# Antibody substitutions against the Arf-GAP domain of stromal membrane-associated protein 1

The target is the Arf-GAP domain of human stromal membrane-associated protein 1: QLILSKLLREEDNKYCADCEAKGPRWASWNIGVFICIRCAGIHRNLGVHISRVKSVNLDQWTAEQIQCMQDMGNTKARLLYEANLPENFRRPQTDQAVEFFIRDKYEKKKYYDKNAIAI

The starting antibody Fv, numbered sequentially along its heavy (H:) and light (L:) chains, is: VH: EVQLVQSGAEVKKPGSSVKVSCKASGGTFKKYNYSWVRQAPGQGLEWMGVIIPLIDKTNYAQKFQGRVTITADESTSTAYMELSSLRSEDTAVYYCARGSLLRPGSLAEYWGQGTLVTVSS VL: NFMLTQPHSVSESPGKTVTISCTRSSGDIESSGVQWYQQRPGSAPTTVIYENNKRPSGVPDRFSGSIDSSSNSASLTISGLKTEDEADYYCQSGSRGKYRAVFGGGTKLTVL

Structure prediction before any mutation:
């Protein structure tokens, strides 16, 4: 819990990894990102083989799960999962557009860095 | 206090190589990207490439692909740029620049003082 | 690939306001982001605007940045001009997520 609170004070983790809403309090611990409650709901619909969602404050965390968050975080995840965004990309704001973006990003890995080693 | 301190001026012959260092202080070295930018006498700024130590990744401008190598040594908080097969057109001041990984497309929050490289016979 | 186009020079009197334009040839300038650098003679560049319109700590609020999406251009506006503002000014933009940067050709600001 102290480690997660410290991670959330880092500048990149103060905004949802997907929609940039301020103050995320949810996480996908296997991907290693902090996300807002709306995006967390969308991540749950992807399935546990893609994204495993926890509340930072309300759920129990294992040392392994905390280590995943320490090893990744929102900055590194953006560099990997948003490496190939289109030039005219604008961050989606409506629920439907955000859902399509999250599926493209994590389920399809449409924007993933093609030269990165899989995590 | 953020500082980027570059190695001193160099005079090189055509066909040789130069390696310029950029020692960074302030903040955690790997949480930033490090770019190299050059400026020929009387000319504008020209981006050469970048290293992103956090994901061990480099990217070079097409003009310099094959001649430039950008590296980083986290243990000394130092970025390096090596330019090979030097020509007289490579005479320039070479700058390092530190950018935040949080800001897409951002090149520099801070700049080094510059390193003059003169290529002459 | 894309280019950034700036006027070669601009001039204005102390106390007045000047605007320096930066037009991007392709790709959306607003979402890619624009930085502005000031370079005084004999000195390294310094950042005066980042992310279109934000100022680093220590940069006076008389420096401002803006975007005109319809012309795909950015502007640096300097109000209350001082002789110390005489410098070359470069805009810079990049490709989102591609780890690349492009500079404009630079604009020499003369304060008469």
């Amino acid at each position: 819990q102290l480690i997660l609170s410290k991670l959330l004070r880092e500048e990149d983790n103060k905004y949802c990894a997907d929609c940039e809403a301020k103050g995320p309090r949810w996480a996908s611990w296997n991907i290693g990102v902090f996300i807002c409650i709306r995006c967390a709901g969308i991540h749950r619909n992807l399935g546990v083989h893609i994204s495993r969602v926890k509340s930072v404050n309300l759920d129990q965390w294992t040392a392994e799960q905390i280590q995943c968050m320490q090893d990744m975080g929102n900055t590194k995840a953006r560099l990997l999962y948003e490496a190939n965004l289109p030039e005219n990309f604008r961050r989606p704001q409506t629920d439907q557009a955000v859902e399509f973006f999250i599926r493209d990003k994590y389920e399809k890995k449409k924007y993933y860095d093609k030269n990165a080693i899989a995590i | 206090e953020v500082q980027l301190v570059q190695s001193g001026a160099e005079v090189k012959k055509p066909g040789s190589s130069v390696k310029v260092s950029c020692k960074a202080s302030g903040g955690t070295f790997k949480k930033y990207n490090y770019s190299w930018v050059r400026q020929a006498p009387g000319q504008g700024l020209e981006w050469m490439g970048v290293i992103i130590p956090l994901i061990d990744k480099t990217n070079y401008a097409q003009k310099f692909q094959g001649r430039v190598t950008i590296t980083a040594d986290e243990s000394t908080s130092t970025a390096y740029m090596e330019l090979s097969s030097l020509r007289s057109e490579d005479t320039a001041v070479y700058y390092c620049a530190r950018g935040s990984l949080l800001r897409p497309g951002s090149l520099a929050e801070y700049w080094g003082q510059g390193t003059l490289v003169t290529v002459s016979s | 690939n894309f280019m950034l186009t700036q006027p070669h020079s601009v001039s204005e009197s102390p106390g007045k306001t000047v605007t320096i334009s930066c037009t991007r040839s392709s790709g959306d300038i607003e979402s890619s982001g624009v930085q502005w650098y000031q370079q005084r003679p004999g000195s390294a560049p310094t950042t005066v605007i980042y992310e279109n319109n934000k100022r680093p700590s220590g940069v006076p609020d008389r420096f401002s940045g803006s975007i005109d999406s319809s012309s795909n251009s950015a502007s640096l506006t300097i109000s209350g001009l001082k002789t110390e503002d005489e410098a070359d000014y470069y805009c810079q933009s990049g490709s989102r997520g591609k780890y690349r940067a492009v500079f404009g050709g630079g604009t020499k600001l003369t304060v008469l």

All structures, and all gains or losses in binding, are computed rather than measured.

## CDR-H1 and the light-chain loops

The mutant H:p.Asn33Arg scores above the starting design and becomes the baseline. Neither side chain at this CDR-H1 position touches the target consistently, and H:Arg33 is accompanied by the loss of a hydrogen bond from L:Ser95 to target Glu87 (target residues carry no prefix). The contacts do not explain the gain.

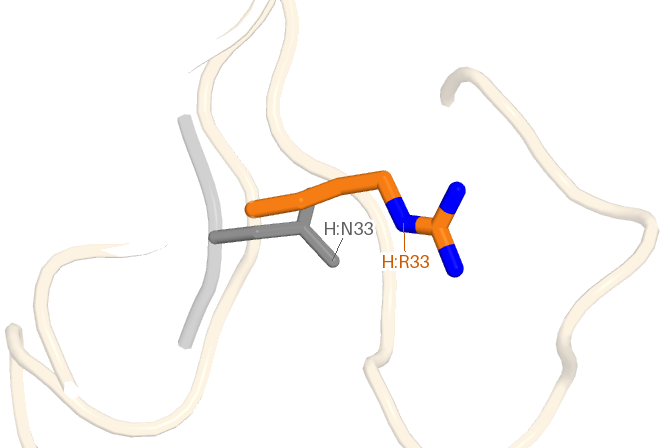
H:p.Asn33Arg is shown with the old side chain gray and the new one orange; target residues, blue in close-ups, are too distant to appear. Throughout, dashed lines are the polar contacts of just the one model drawn; the discussion ignores those that don't recur across predictions.

With L:p.Ser32Leu + L:p.Lys98Phe, the modelled interface improves, and both substitutions are kept. In CDR-L1, L:Leu32 rests against Glu87, which serine only grazes. In CDR-L3, L:Phe98 reaches Leu79, whereas lysine has no lasting partner, and H:Ile52 also meets Leu79. Burying this helical leucine plausibly helps, although neither substitution is tested alone.

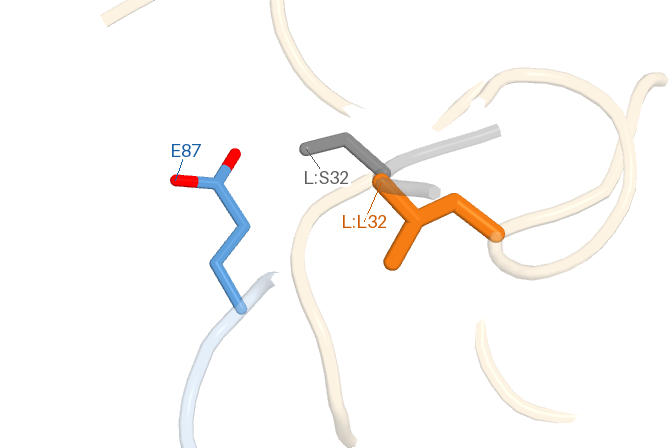
L:p.Ser32Leu is shown beside target Glu87.

L:p.Leu32Tyr comes out slightly behind in the prediction, so leucine stays. Tyrosine keeps the contact with Glu87 and adds hydrogen bonds to its side chain and backbone, but L:Arg96 loses its packing and hydrogen bond with Phe89. That loss may outweigh the new polar contacts.

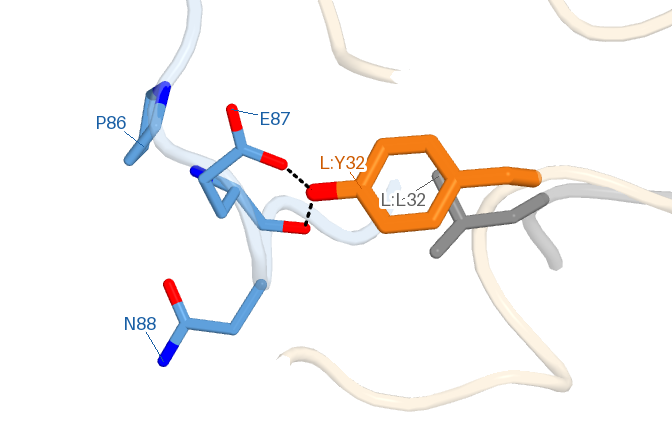
L:p.Leu32Tyr appears with target Pro86, Glu87 and Asn88.

## CDR-H2, CDR-H3 and their neighbours

Predicted affinity is slightly higher for H:p.Ile52Leu + H:p.Leu102Ala + H:p.Pro104Ile, which becomes the baseline. H:Leu52 preserves the CDR-H2 contact with Leu79. In CDR-H3, H:Ala102 keeps Glu11, gives up Asp12 and hydrogen-bonds through its backbone to Arg78, while H:Ile104, like the proline, has no steady partner. Between them, H:Arg103 gains a backbone hydrogen bond to Asp12 and settles against Tyr15 and Glu20, suggesting that the altered loop presents its arginine better to this acidic patch.

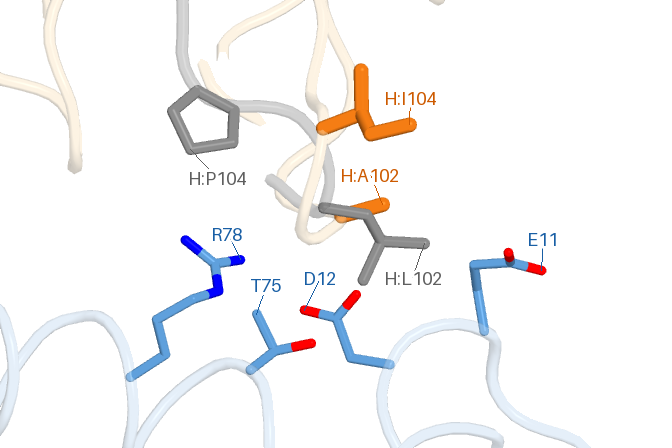
H:p.Leu102Ala + H:p.Pro104Ile is shown with target Glu11, Asp12, Thr75 and Arg78.

H:p.Tyr32Asp + H:p.Asp56Gly + L:p.Phe98Lys scores about level with the baseline and is not adopted. Neither heavy-chain position engages the target before or after. L:Lys98 exchanges the phenylalanine's now marginal contact with Leu79 for a hydrogen bond to Asn84, possibly an even trade.

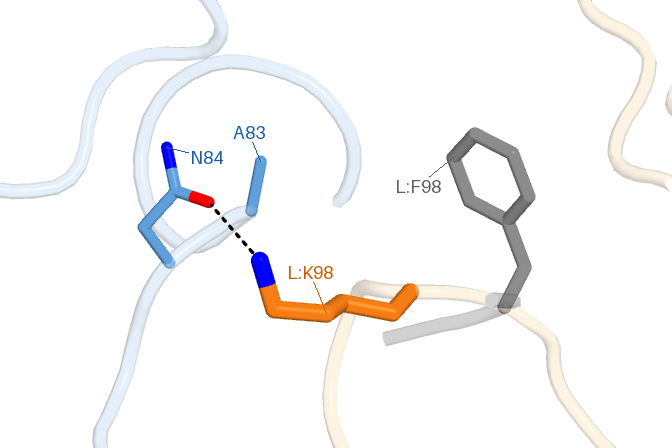
L:p.Phe98Lys appears near target Ala83 and Asn84, with the old binder laid onto the new pose.

H:p.Ala102Leu + L:p.Arg100Tyr is predicted to destabilize the complex and is set aside. H:Leu102 spreads across Asp12, Thr75, Arg78 and Leu79, and L:Tyr100 reaches Ile119, where arginine has no partner. However, the pose shifts, costing the salt bridge from H:Lys57 to Asp113 and the CDR-H3 backbone hydrogen bonds to Arg78 and Asp12. The added packing apparently cannot replace these polar anchors.

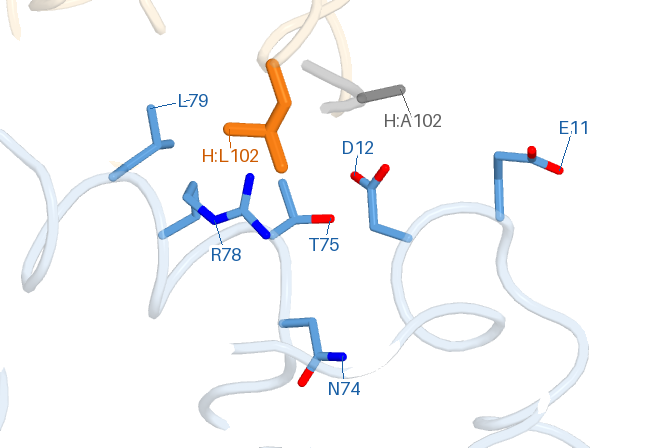
H:p.Ala102Leu is shown among target Glu11, Asp12, Thr75, Arg78 and Leu79.

The modelled interface deteriorates with H:p.Leu54Ile + H:p.Asp56Gly, leaving the baseline unchanged. H:Ile54 lies against Lys76 as leucine does, and H:Gly56 makes no contact, but the intervening H:Ile55 loses Leu79. Branching nearer the backbone or glycine's flexibility could unsettle this part of CDR-H2.

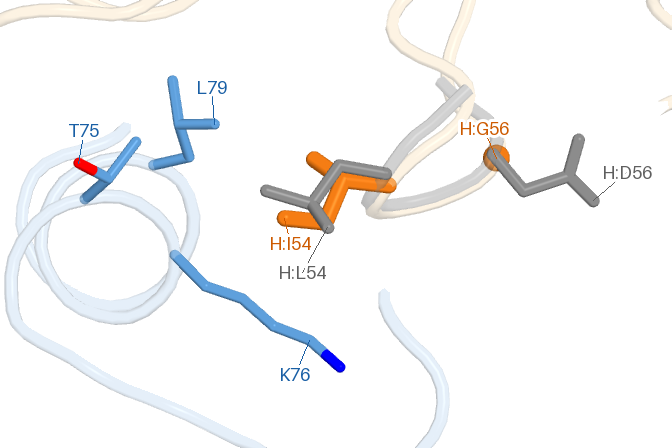
H:p.Leu54Ile + H:p.Asp56Gly appears with target Thr75, Lys76 and Leu79.

## Contacts across both chains

H:p.Lys57His + H:p.Arg103Trp + L:p.Tyr99Trp scores far below the baseline and is discarded. No reliable arrangement of the complex emerges, so the new contacts are unknown. The substitutions remove the positive charges that pair with Asp113 and Glu20, a plausible cost, and also enlarge the ring lying against Ala83.

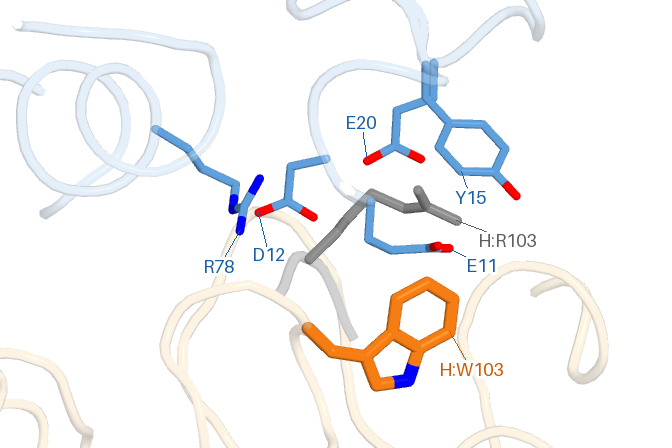
H:p.Arg103Trp is shown with target Glu11, Asp12, Tyr15, Glu20 and Arg78.

For H:p.Ala102Phe + L:p.Arg96Tyr, predicted affinity is much lower, and neither substitution is kept. The antibody cannot be placed with confidence. In the baseline, H:Ala102 sits by Glu11 and Arg78, while L:Arg96 lies along Leu85 and Phe89 and hydrogen-bonds to the latter's backbone. A rigid ring may fit poorly at either site.

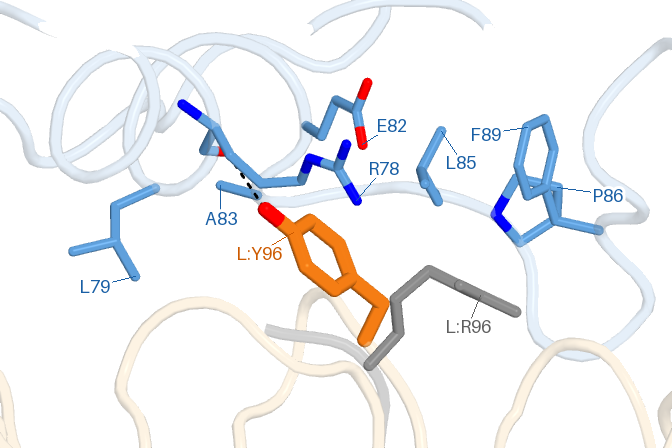
L:p.Arg96Tyr appears amid target residues including Leu79, Ala83, Leu85 and Phe89.

H:p.Ile55Trp + L:p.Leu32Arg + L:p.Tyr99Met falls far behind in the prediction and is dropped, again without a trustworthy structure. H:Ile55 normally nestles among Lys76, Leu79 and Leu80, where tryptophan may be too bulky. The light-chain substitutions, beside Glu87 and Ala83, could also contribute.

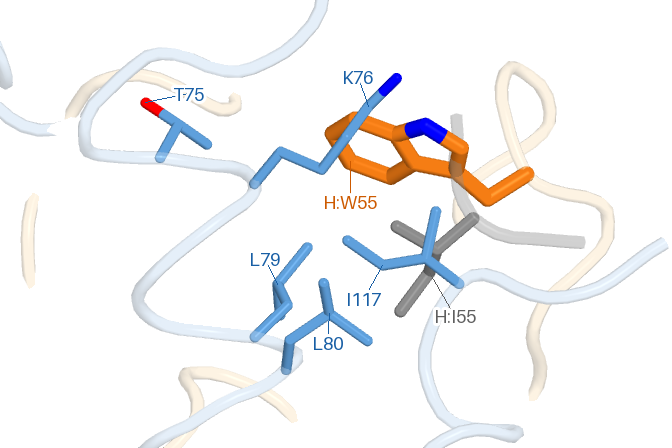
H:p.Ile55Trp is shown with target Thr75, Lys76, Leu79, Leu80 and Ile117.

## The acidic patch and the Leu79 helix

H:p.Ala102Glu leaves predicted affinity essentially unchanged, and alanine stays. Glutamate keeps the contact with Glu11 but lacks the backbone hydrogen bond to Arg78 and brings its charge close to Asp12. H:Arg103 gains a salt bridge to Asp12 while H:Lys31 loses its bridge to Glu10, so the effects may cancel.

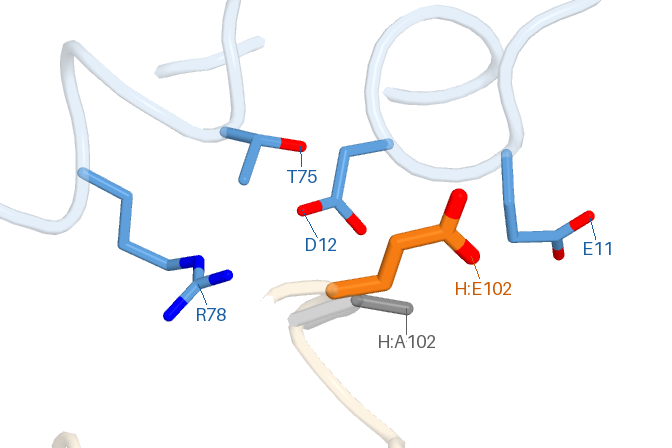
H:p.Ala102Glu appears with target Glu11, Asp12, Thr75 and Arg78.

H:p.Leu54Asp + H:p.Leu101Gln scores below the baseline and is not retained. H:Asp54 adds a salt bridge to Lys76, and H:Gln101 holds Arg78 and Leu79 but loses Thr75. Nearby, H:Leu52 parts from Leu79 and H:Ile55 from Lys76. This helix face seems to prefer nonpolar cover even to a complementary charge.

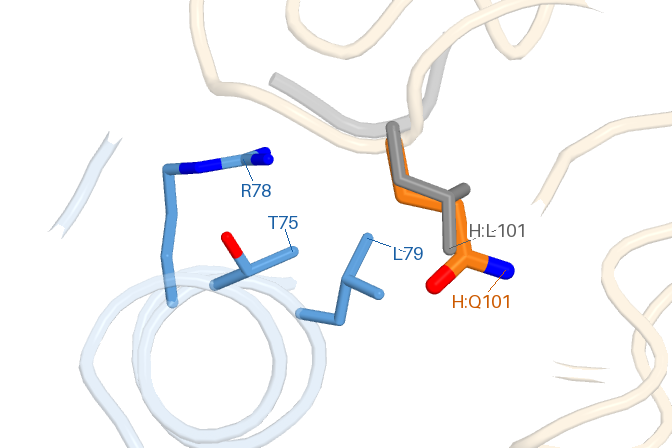
H:p.Leu101Gln is shown beside target Thr75, Arg78 and Leu79.

## CDR-L3 and the loop from Ala83 to Arg90

L:p.Arg96Ile comes out about even in the prediction, so arginine remains. Isoleucine cannot donate the side-chain hydrogen bond to the Phe89 backbone, but it still touches Leu85 and Phe89 and adds Glu87. Aliphatic contact may suffice here, perhaps helped by a new salt bridge from L:Arg100 to Glu87.

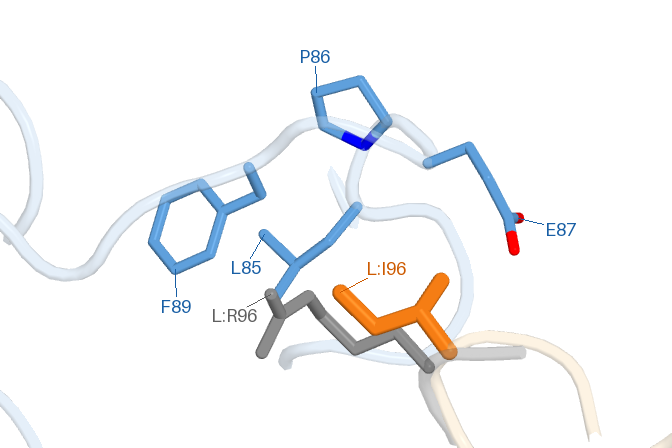
L:p.Arg96Ile appears with target Leu85, Pro86, Glu87 and Phe89.

H:p.Ala102Leu + L:p.Tyr99Lys is predicted to stabilize the complex and becomes the baseline. H:Leu102 touches Glu11 and Asp12, without alanine's backbone bond to Arg78. Where tyrosine simply leans on Ala83, the flexible L:Lys99 donates hydrogen bonds to the Ala83 backbone and to Asn84. These bonds are a plausible source of the gain, although the lysine is not tested alone.

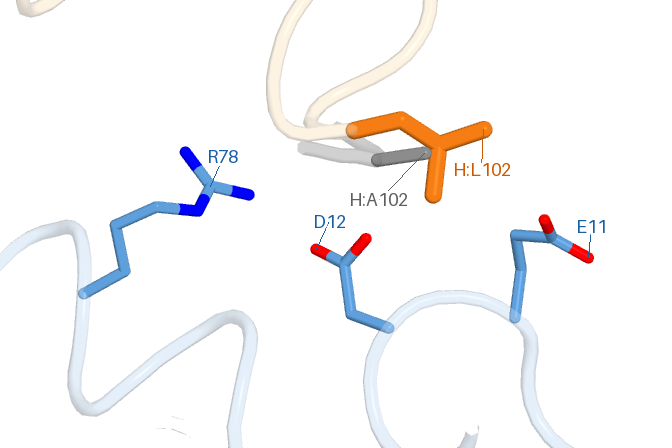
H:p.Ala102Leu is shown with target Glu11, Asp12 and Arg78.

With H:p.Arg33Ser + L:p.Arg100Tyr, predicted affinity is higher, and both are carried forward. H:Ser33 has no lasting contact, nor does either replaced arginine. L:Tyr100 hydrogen-bonds to Glu87, while L:Phe98 leaves Leu79. H:Leu102 and L:Tyr100, unfavorable together in the earlier shifted pose, now coexist, suggesting that their value depends on the surrounding sequence.

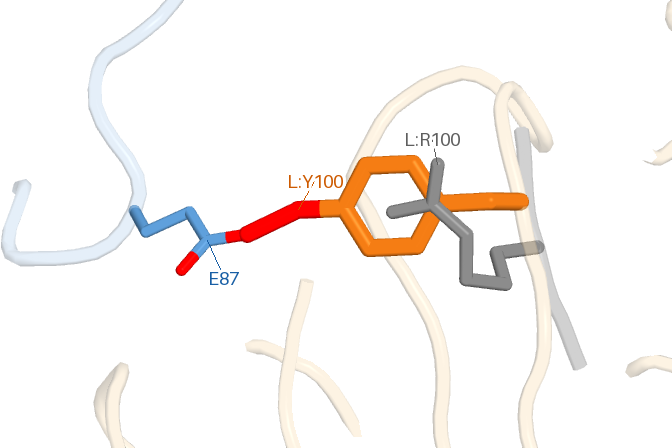
L:p.Arg100Tyr appears beside target Glu87.

H:p.Asp56Gly + H:p.Ile104Pro + L:p.Tyr100Asp comes out behind in the prediction and is rejected. L:Asp100 loses the hydrogen bond to Glu87, whose charge would be expected to repel it, and L:Arg24 loses its salt bridge there. H:Leu101 also gives up its backbone bond to Arg78, and H:Arg103 leaves Tyr15, perhaps because proline constrains CDR-H3.

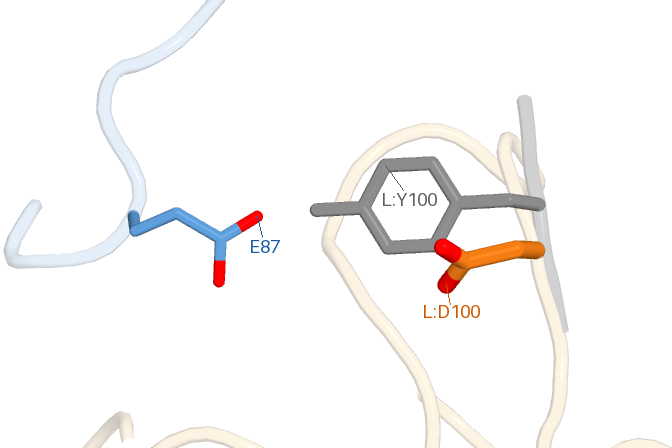
L:p.Tyr100Asp is shown beside target Glu87.

## The interface as a whole

The best design carries H:p.Asn33Ser + H:p.Ile52Leu + H:p.Pro104Ile + L:p.Ser32Leu + L:p.Lys98Phe + L:p.Tyr99Lys + L:p.Arg100Tyr. It scores far above the start, and its interface is predicted with moderate confidence.

Its sequence is: VH: EVQLVQSGAEVKKPGSSVKVSCKASGGTFKKYSYSWVRQAPGQGLEWMGVILPLIDKTNYAQKFQGRVTITADESTSTAYMELSSLRSEDTAVYYCARGSLLRIGSLAEYWGQGTLVTVSS VL: NFMLTQPHSVSESPGKTVTISCTRSSGDIESLGVQWYQQRPGSAPTTVIYENNKRPSGVPDRFSGSIDSSSNSASLTISGLKTEDEADYYCQSGSRGFKYAVFGGGTKLTVL

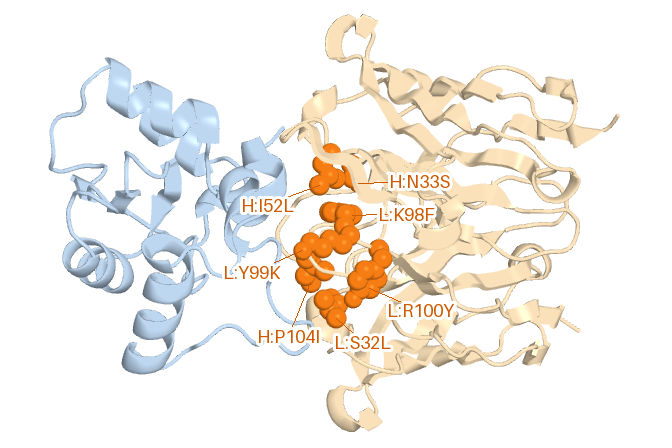
The whole final complex is shown with the target pale blue, the binder pale orange and side chains that differ from the start as orange spheres.

The predictions favor aliphatic side chains at H:54, H:55 and H:101, covering the helix face formed by Lys76, Leu79 and Leu80. Around this core they favor complementary charges: H:Lys57 at Asp113, H:Arg103 near Asp12 and Glu20, L:Arg24 at Glu87 and L:Asp28 at Arg90. The target loop containing Ala83, Asn84 and Glu87 suits hydrogen-bond donors such as L:Lys99 and L:Tyr100. There is latitude at L:96, which accepts arginine or isoleucine, and at H:102, which accepts alanine, glutamate or, in a suitable context, leucine.

The predictions disfavor large aromatics at H:55, H:102, H:103 and L:96, polar replacements over the helix, and an acid facing Glu87, although each warning rests on combined substitutions. They also disfavor new contacts gained at the expense of established ones.